The starting design is a nanobody set against a cysteine hydrolase from Actinomycetes, which it meets with all three CDR loops and part of its framework. The structures and outcomes that follow are computational predictions, plausible but not verified by experiment.

Target sequence: MTDKTALIVIDMQNGFCLHPAGGLQQKMGWPPLVNVPAVIDASAALIAAARQRGIPVIYVRYRTLPDMLNAMRIHREAASVLPPGTVLSMEGAEGDIVERLAPLPGDYMVSKTRWDAFLYTDLEPLLQGLGTVNLIMCGVLTNACVETTARSALQRNYRVWVARDCVTSESAQLHENALMSMTSLGANVTDWRDAIAGRVLI

Starting nanobody, numbered sequentially along the chain: QLQLVESGGGLVQAGGSMRLSCAASGSISGYFMGWHRQAPGKQRELVAAIFGDDTYYDDSVKGRFTISRDNTKNTVYLQMNSLKVEDTAVYYCARLPFFGFGYNYWGQGTQVTVSS

In silico complex, binder last:
Amino acid sequence: MTDKTALIVIDMQNGFCLHPAGGLQQKMGWPPLVNVPAVIDASAALIAAARQRGIPVIYVRYRTLPDMLNAMRIHREAASVLPPGTVLSMEGAEGDIVERLAPLPGDYMVSKTRWDAFLYTDLEPLLQGLGTVNLIMCGVLTNACVETTARSALQRNYRVWVARDCVTSESAQLHENALMSMTSLGANVTDWRDAIAGRVLI
Amino acid sequence: QLQLVESGGGLVQAGGSMRLSCAASGSISGYFMGWHRQAPGKQRELVAAIFGDDTYYDDSVKGRFTISRDNTKNTVYLQMNSLKVEDTAVYYCARLPFFGFGYNYWGQGTQVTVSS
Repeated sequence: MTDKTALIVIDMQNGFCLHPAGGLQQKMGWPPLVNVPAVIDASAALIAAARQRGIPVIYVRYRTLPDMLNAMRIHREAASVLPPGTVLSMEGAEGDIVERLAPLPGDYMVSKTRWDAFLYTDLEPLLQGLGTVNLIMCGVLTNACVETTARSALQRNYRVWVARDCVTSESAQLHENALMSMTSLGANVTDWRDAIAGRVLI
Repeated sequence: QLQLVESGGGLVQAGGSMRLSCAASGSISGYFMGWHRQAPGKQRELVAAIFGDDTYYDDSVKGRFTISRDNTKNTVYLQMNSLKVEDTAVYYCARLPFFGFGYNYWGQGTQVTVSS
């Protein structure tokens, strides 16, 4: 493949993917993400394949200031009605990438405070420095950070693949709706093997 | 502000059935709605959730509990069958935001007590 590609791994953090006692999902009362073990396994395979091909791996993580001053208004307001001392900033272990997918030396990390991985981040300068024209996306949530980032990438003239077996959501319905929506706008929604091969669905 | 009011709790014998209701003062359409429970000395845990046709059940209640909703009445239900003593808890209704970065709204809770 002569066109430069990067793999974007979105928000595969303990606080979103794992459901431990006292973690972010429990604090917010959310249901677990659908099919997380299989999505983590597929994502691990995709990441390994990207590294083997010399494709840069860029991790994106959600993280705000401890006081959430730089979070979206709606998230800061949601935090203000929770018990004092409740931490939503994704600091510490909750903010770490799930161990199965841990970054290696030479991978990149971008922190974000929004759904869109491009908004208020170094992601686009990094991709420009890498000379990237193709993006492969995996991570969570399909209908939130993944979809918002994919839509933003399309408008920034990247070709976009979404590895459908490496993304998930709290809802199978929202997941499938997001995949259909991204497809309708020109994203290539394929399994990860086709995505890493750069195949375009017809 | 959205208000959530649970009802239908009480005392029931093991093996029995009970239906909880959660009346919302505003629309529940387009939101995850959930039932949580908290037993004495335990952390609050998610029991069941619903969004559109998507449902979630904790393994401890799968096959015994059914979550449903009536959008025209802004009401969520939890049908609890084959009740066990370990189902004893205060049950809370919640309206959950889209992907976790919004306001959660909680009811005040209704007591369910399962006697042997």

The nanobody's F32, L46, A49 and Y56 gather around P31 in a target loop, while its H36 hydrogen-bonds to the backbone of target G29. In CDR2, F51 and D54 meet the target stretch from S171 to L174, where a loop enters a helix. CDR3 lays F99 against target W115 and L141, and F101 and Y103 against the target helix bearing H75 and E77.

The first round makes the CDR3 mutation F98P, which ranks far better than the start. Neither residue has a steady target contact in this comparison, but the neighbours gain some: binder L96 now meets target W30, and binder F101 reaches target L24 and W30. Proline restricts the backbone and may hold the loop in a shape that presents those side chains well. This variant becomes the parent, the design on which further mutations are made.

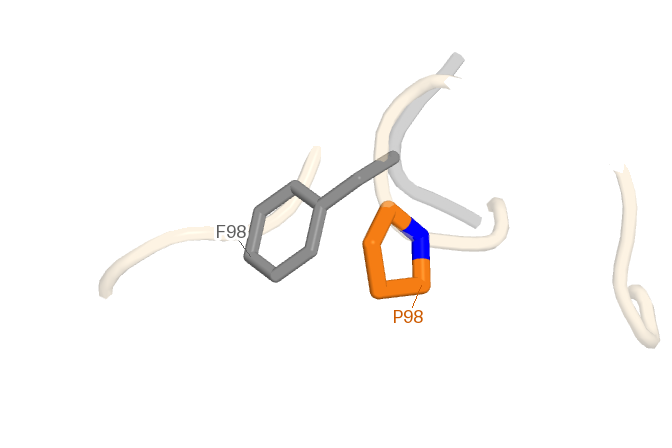
F98P, with the old side chain gray and the new one orange; target residues, blue in the close-ups, are too distant to be drawn here. These views use one predicted model apiece and draw its polar contacts as dashes; some don't hold up in repeat predictions, and the text doesn't count them.

Y56E, in CDR2, ranks far worse than the parent. The tyrosine lies against target P31 and P32, and with glutamate the model cannot place the nanobody reliably. Aromatic rings pair well with prolines, and a carboxylate is probably a poor substitute on this nonpolar surface.

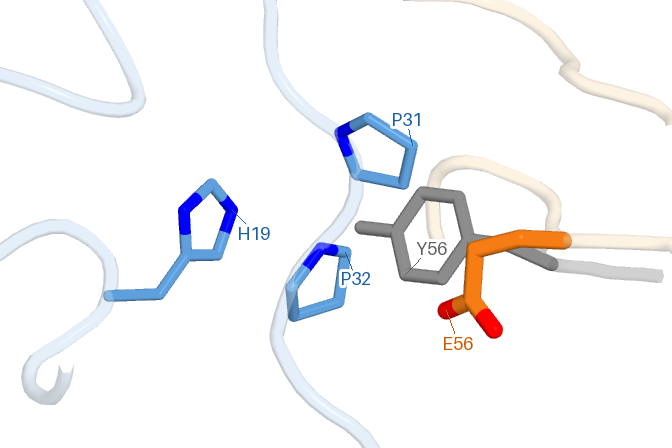
Y56E beside target H19, P31 and P32.

With D54L, the design is far inferior by the score. The aspartate hydrogen-bonds to target S171 and to the backbone of A172 and Q173, at the start of a helix, where exposed amide groups typically welcome a negative charge. Leucine cannot accept such bonds, which may be why no dependable pose emerges.

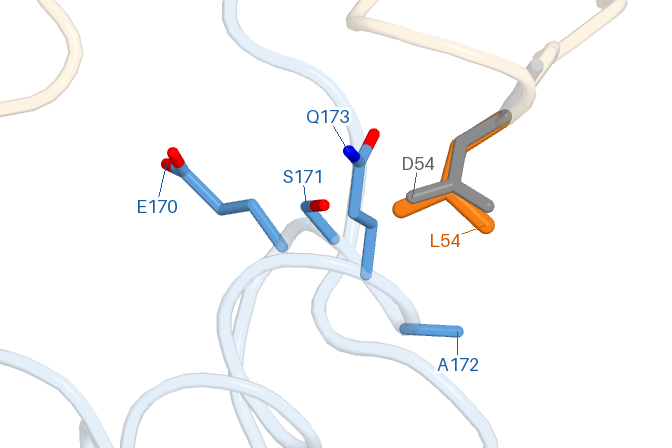
D54L laid onto the parent's pose, with target E170, S171, A172 and Q173.

The nearby mutation F51L leaves the ranking about the same, and the parent stays. Phenylalanine touches target S171, Q173 and L174, whereas leucine keeps only L174. The ring's wider reach apparently adds little.

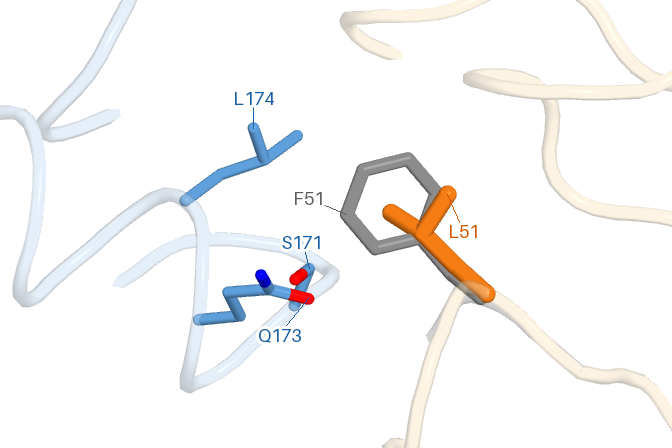
F51L with target S171, Q173 and L174.

In CDR3, F99W ranks worse. The larger ring retains the contact with target L141 and adds target F16, but other contacts disappear: binder L96 leaves target W30, binder N104 loses its hydrogen bond to that residue, and binder Y103 stops resting on target E77. The extra bulk seems to be accommodated at the expense of the rest of the loop.

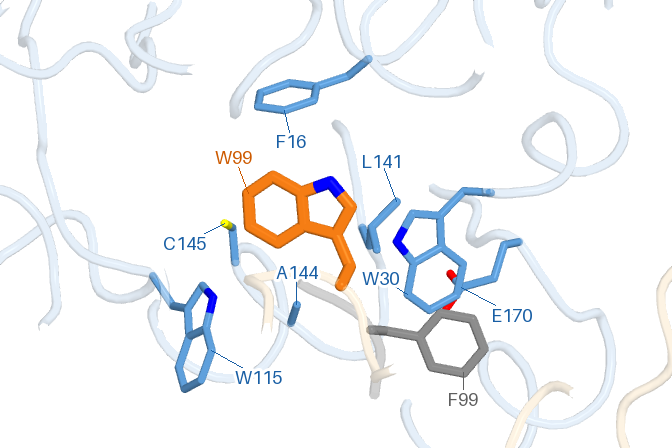
F99W among target residues including F16, W30, W115 and L141.

The next round brings F32N to CDR1, and the result ranks far worse. The phenylalanine spans target P31, E170 and S171, linking the proline loop to the stretch that CDR2 holds. The variant has no trustworthy placement, plausibly because a short, polar amide cannot fill the space between those two surfaces.

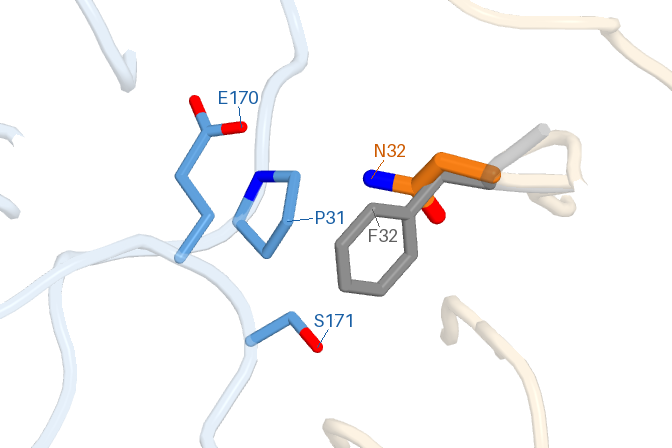
F32N laid onto the parent's pose, with target P31, E170 and S171.

F51Y is about level with the parent by the score and is not kept. Tyrosine holds target Q173 and L174 but gives up S171, and binder F101 loses touch with target Y62. An added hydroxyl appears to be tolerated here without offering any advantage.

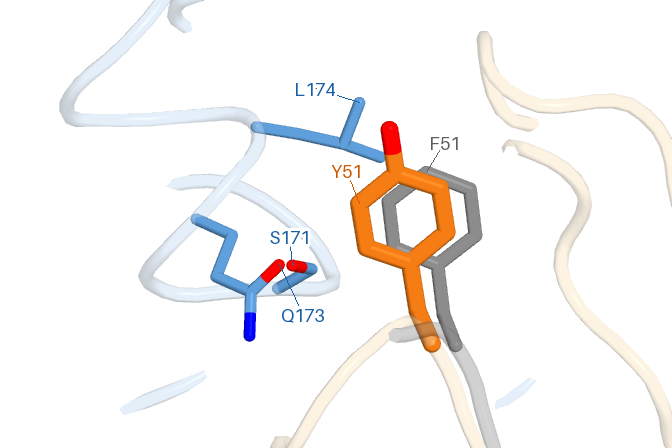
F51Y alongside target S171, Q173 and L174.

N104M, in CDR3, also makes no appreciable difference to the ranking. Asparagine hydrogen-bonds to target W30 and the backbone of target M28, while methionine only grazes target M28 and G29. Target W30 gains binder F32 as a partner and loses binder F101, and binder Y103 no longer leans on target E77. The asparagine's bonds may be dispensable or offset by the new packing, and the parent keeps N104.

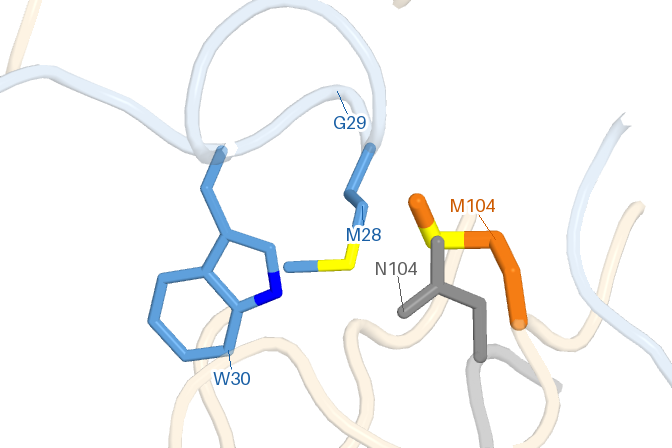
N104M near target M28, G29 and W30.

Y56L proves far inferior to the parent by the score. With the tyrosine ring gone from target P31 and P32, the model finds no convincing arrangement of the complex. Since leucine is nonpolar, this suggests that hydrophobicity alone is insufficient and that the prolines favor a broad, flat face.

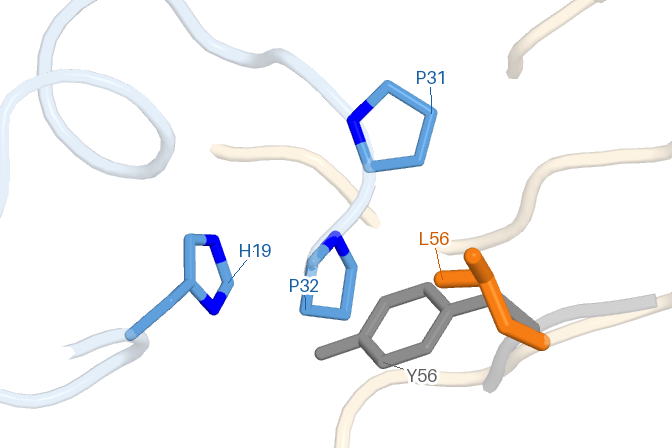
Y56L with target H19, P31 and P32.

The CDR3 mutation L96Y ranks worse. Leucine rests on target W30, whereas tyrosine meets target M28, V81 and L82, with the nanobody in a different pose. The longer side chain may not fit the original arrangement, so its new contacts belong to another, less favored way of docking.

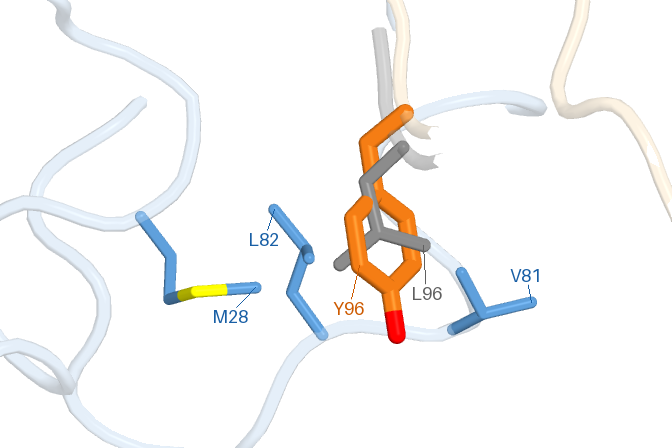
L96Y with target M28, V81 and L82, the parent laid onto the new pose.

When A49K is introduced in CDR2, the design ranks far worse. The alanine's methyl group sits against target P31, among the other binder residues enclosing that proline. Lysine leaves the pose uncertain, probably because this close, nonpolar fit has no place for a long, charged chain.

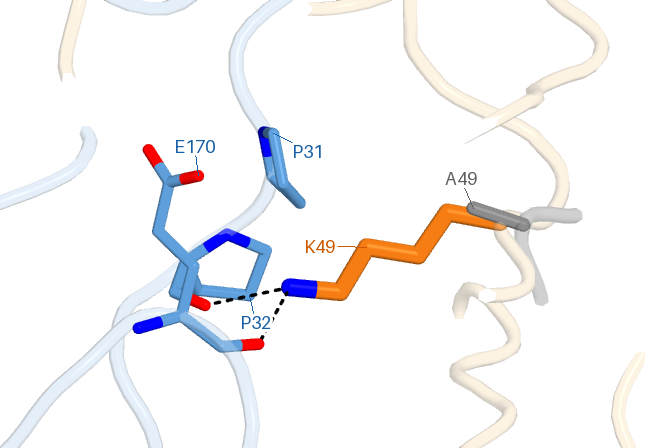
A49K beside target P31, P32 and E170.

F101V is inferior by the score. In the parent, this CDR3 phenylalanine nestles among target F16, L24, W30, Y62, H75 and L88, a largely aromatic and nonpolar pocket. Valine merely brushes H75, and the pose shifts. Target W30 picks up binder F99 but loses its packing with binder L96 and P97 and its hydrogen bond to binder N104. Valine is likely too short to anchor the loop in the pocket.

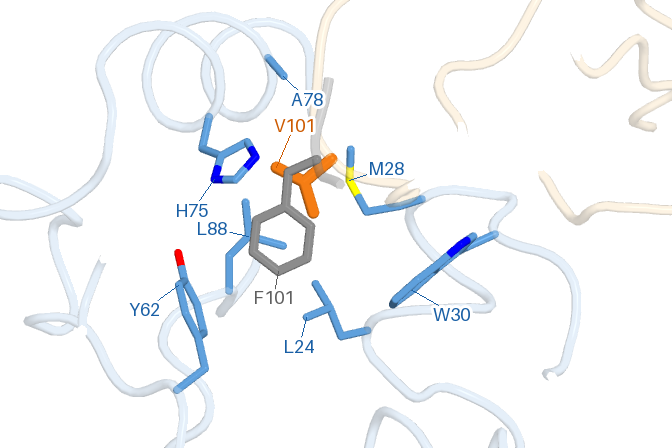
F101V among target residues including L24, W30, Y62, H75 and L88.

The round testing F51W yields a design that ranks far worse. Where phenylalanine lies along target S171, Q173 and L174, tryptophan gives no reliable pose to inspect. Given that leucine and tyrosine are both tolerated, the double ring probably exceeds the available room.

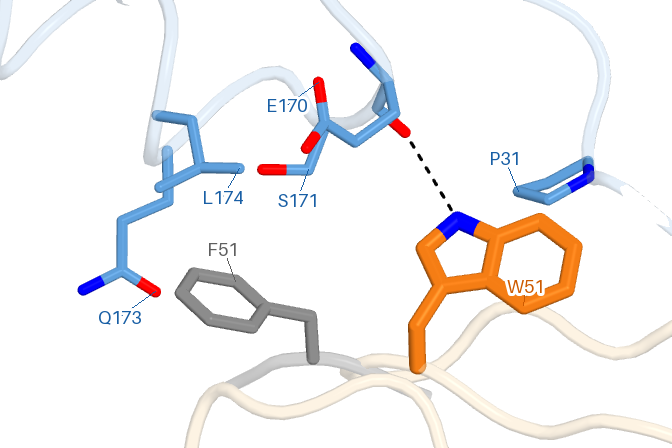
F51W with target P31, E170, S171, Q173 and L174.

P97F, in CDR3, ranks about even with the parent and is not carried forward. Proline sits against target W30, which phenylalanine only skims. The hydrogen bond from binder N104 to W30 also goes, as does the packing of binder Y103 on target E77. The contacts do not explain why these losses cost so little.

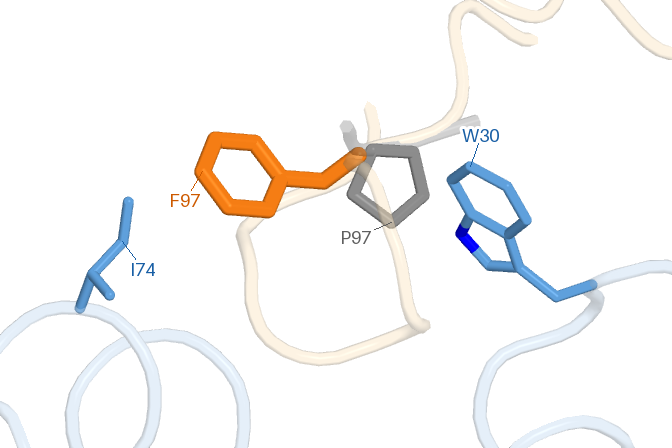
P97F near target W30 and I74.

By the score, F99R is inferior to the parent. Arginine exchanges nonpolar contact with target L141 for a hydrogen bond to the backbone of target N143. Meanwhile binder H36 loses its bond to target G29, and binder F101 parts from target L24 and W30. As with tryptophan, a large side chain here seems to gain a local contact while unsettling others.

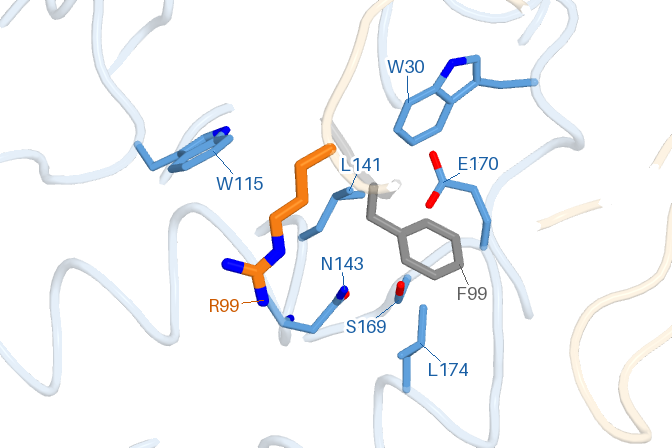
F99R among target residues including W30, L141 and N143.

At the same position, F99G ranks better and becomes the new parent, with F98P retained. The phenylalanine's packing against target L141 gives way to glancing contact with target W115, L141, N143 and A144, so added contact does not readily explain the gain. Glycine may relieve crowding or permit a more comfortable turn after the two prolines. Either reading fits the poorer showing of tryptophan and arginine.

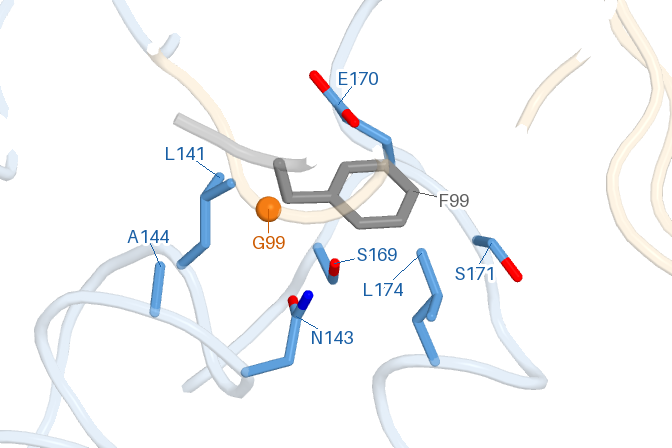
F99G with target residues including L141, N143 and A144.

Made on this parent, Y56R ranks far worse. Arginine hydrogen-bonds to the backbone of target P32 and E170 and touches target V34, but the ring's packing on target P31 and P32 is gone. In CDR3, G99 gains a backbone hydrogen bond to target E170 and F101 meets target M28, while binder P97 and N104 lose their contacts with target W30. The added polar bonds apparently cannot compensate, and together with glutamate and leucine this points to a need for the aromatic ring.

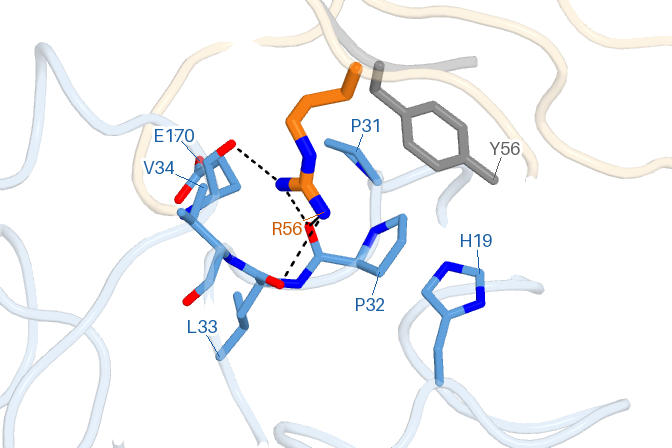
Y56R with target residues including P31, P32, V34 and E170.

The best design overall carries F98P and F99G. It ranks far better than the start, and its interface is predicted with moderate confidence.

Final sequence: QLQLVESGGGLVQAGGSMRLSCAASGSISGYFMGWHRQAPGKQRELVAAIFGDDTYYDDSVKGRFTISRDNTKNTVYLQMNSLKVEDTAVYYCARLPPGGFGYNYWGQGTQVTVSS

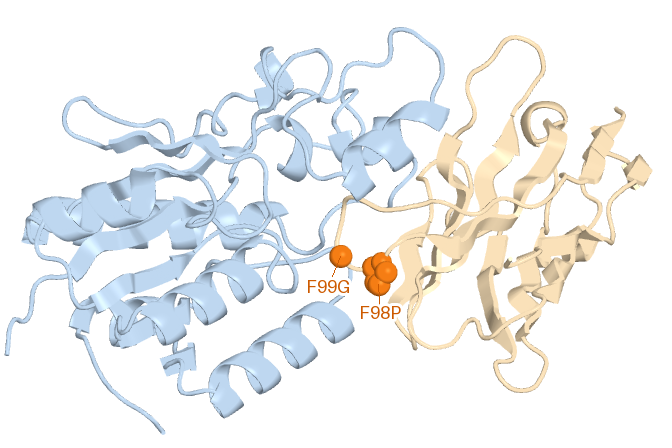
The final complex, with the target pale blue, the nanobody pale orange and the mutated positions, F98P and F99G, as orange spheres.

For this target, the predictions favor a close, nonpolar enclosure of its P31, with aromatic rings at binder positions 32 and 56 and a small residue at 49. They also favor aspartate at binder position 54, bonding to the start of the target helix at A172, and phenylalanine at 101, filling the pocket lined by target F16, L24, W30 and Y62. Proline at binder position 98 and glycine at 99 appear to serve mainly by shaping CDR3. In the final model, the backbone of P98 also hydrogen-bonds to target N143, and the residue touches target L174.

Binder positions 97 and 104 each tolerate the one substitution tried, and 51 accepts leucine or tyrosine. The predictions argue against tryptophan at 51, tyrosine at 96, bulky residues at 99, a nonpolar replacement at 54, and charged side chains facing the target's prolines, even when they bring new hydrogen bonds.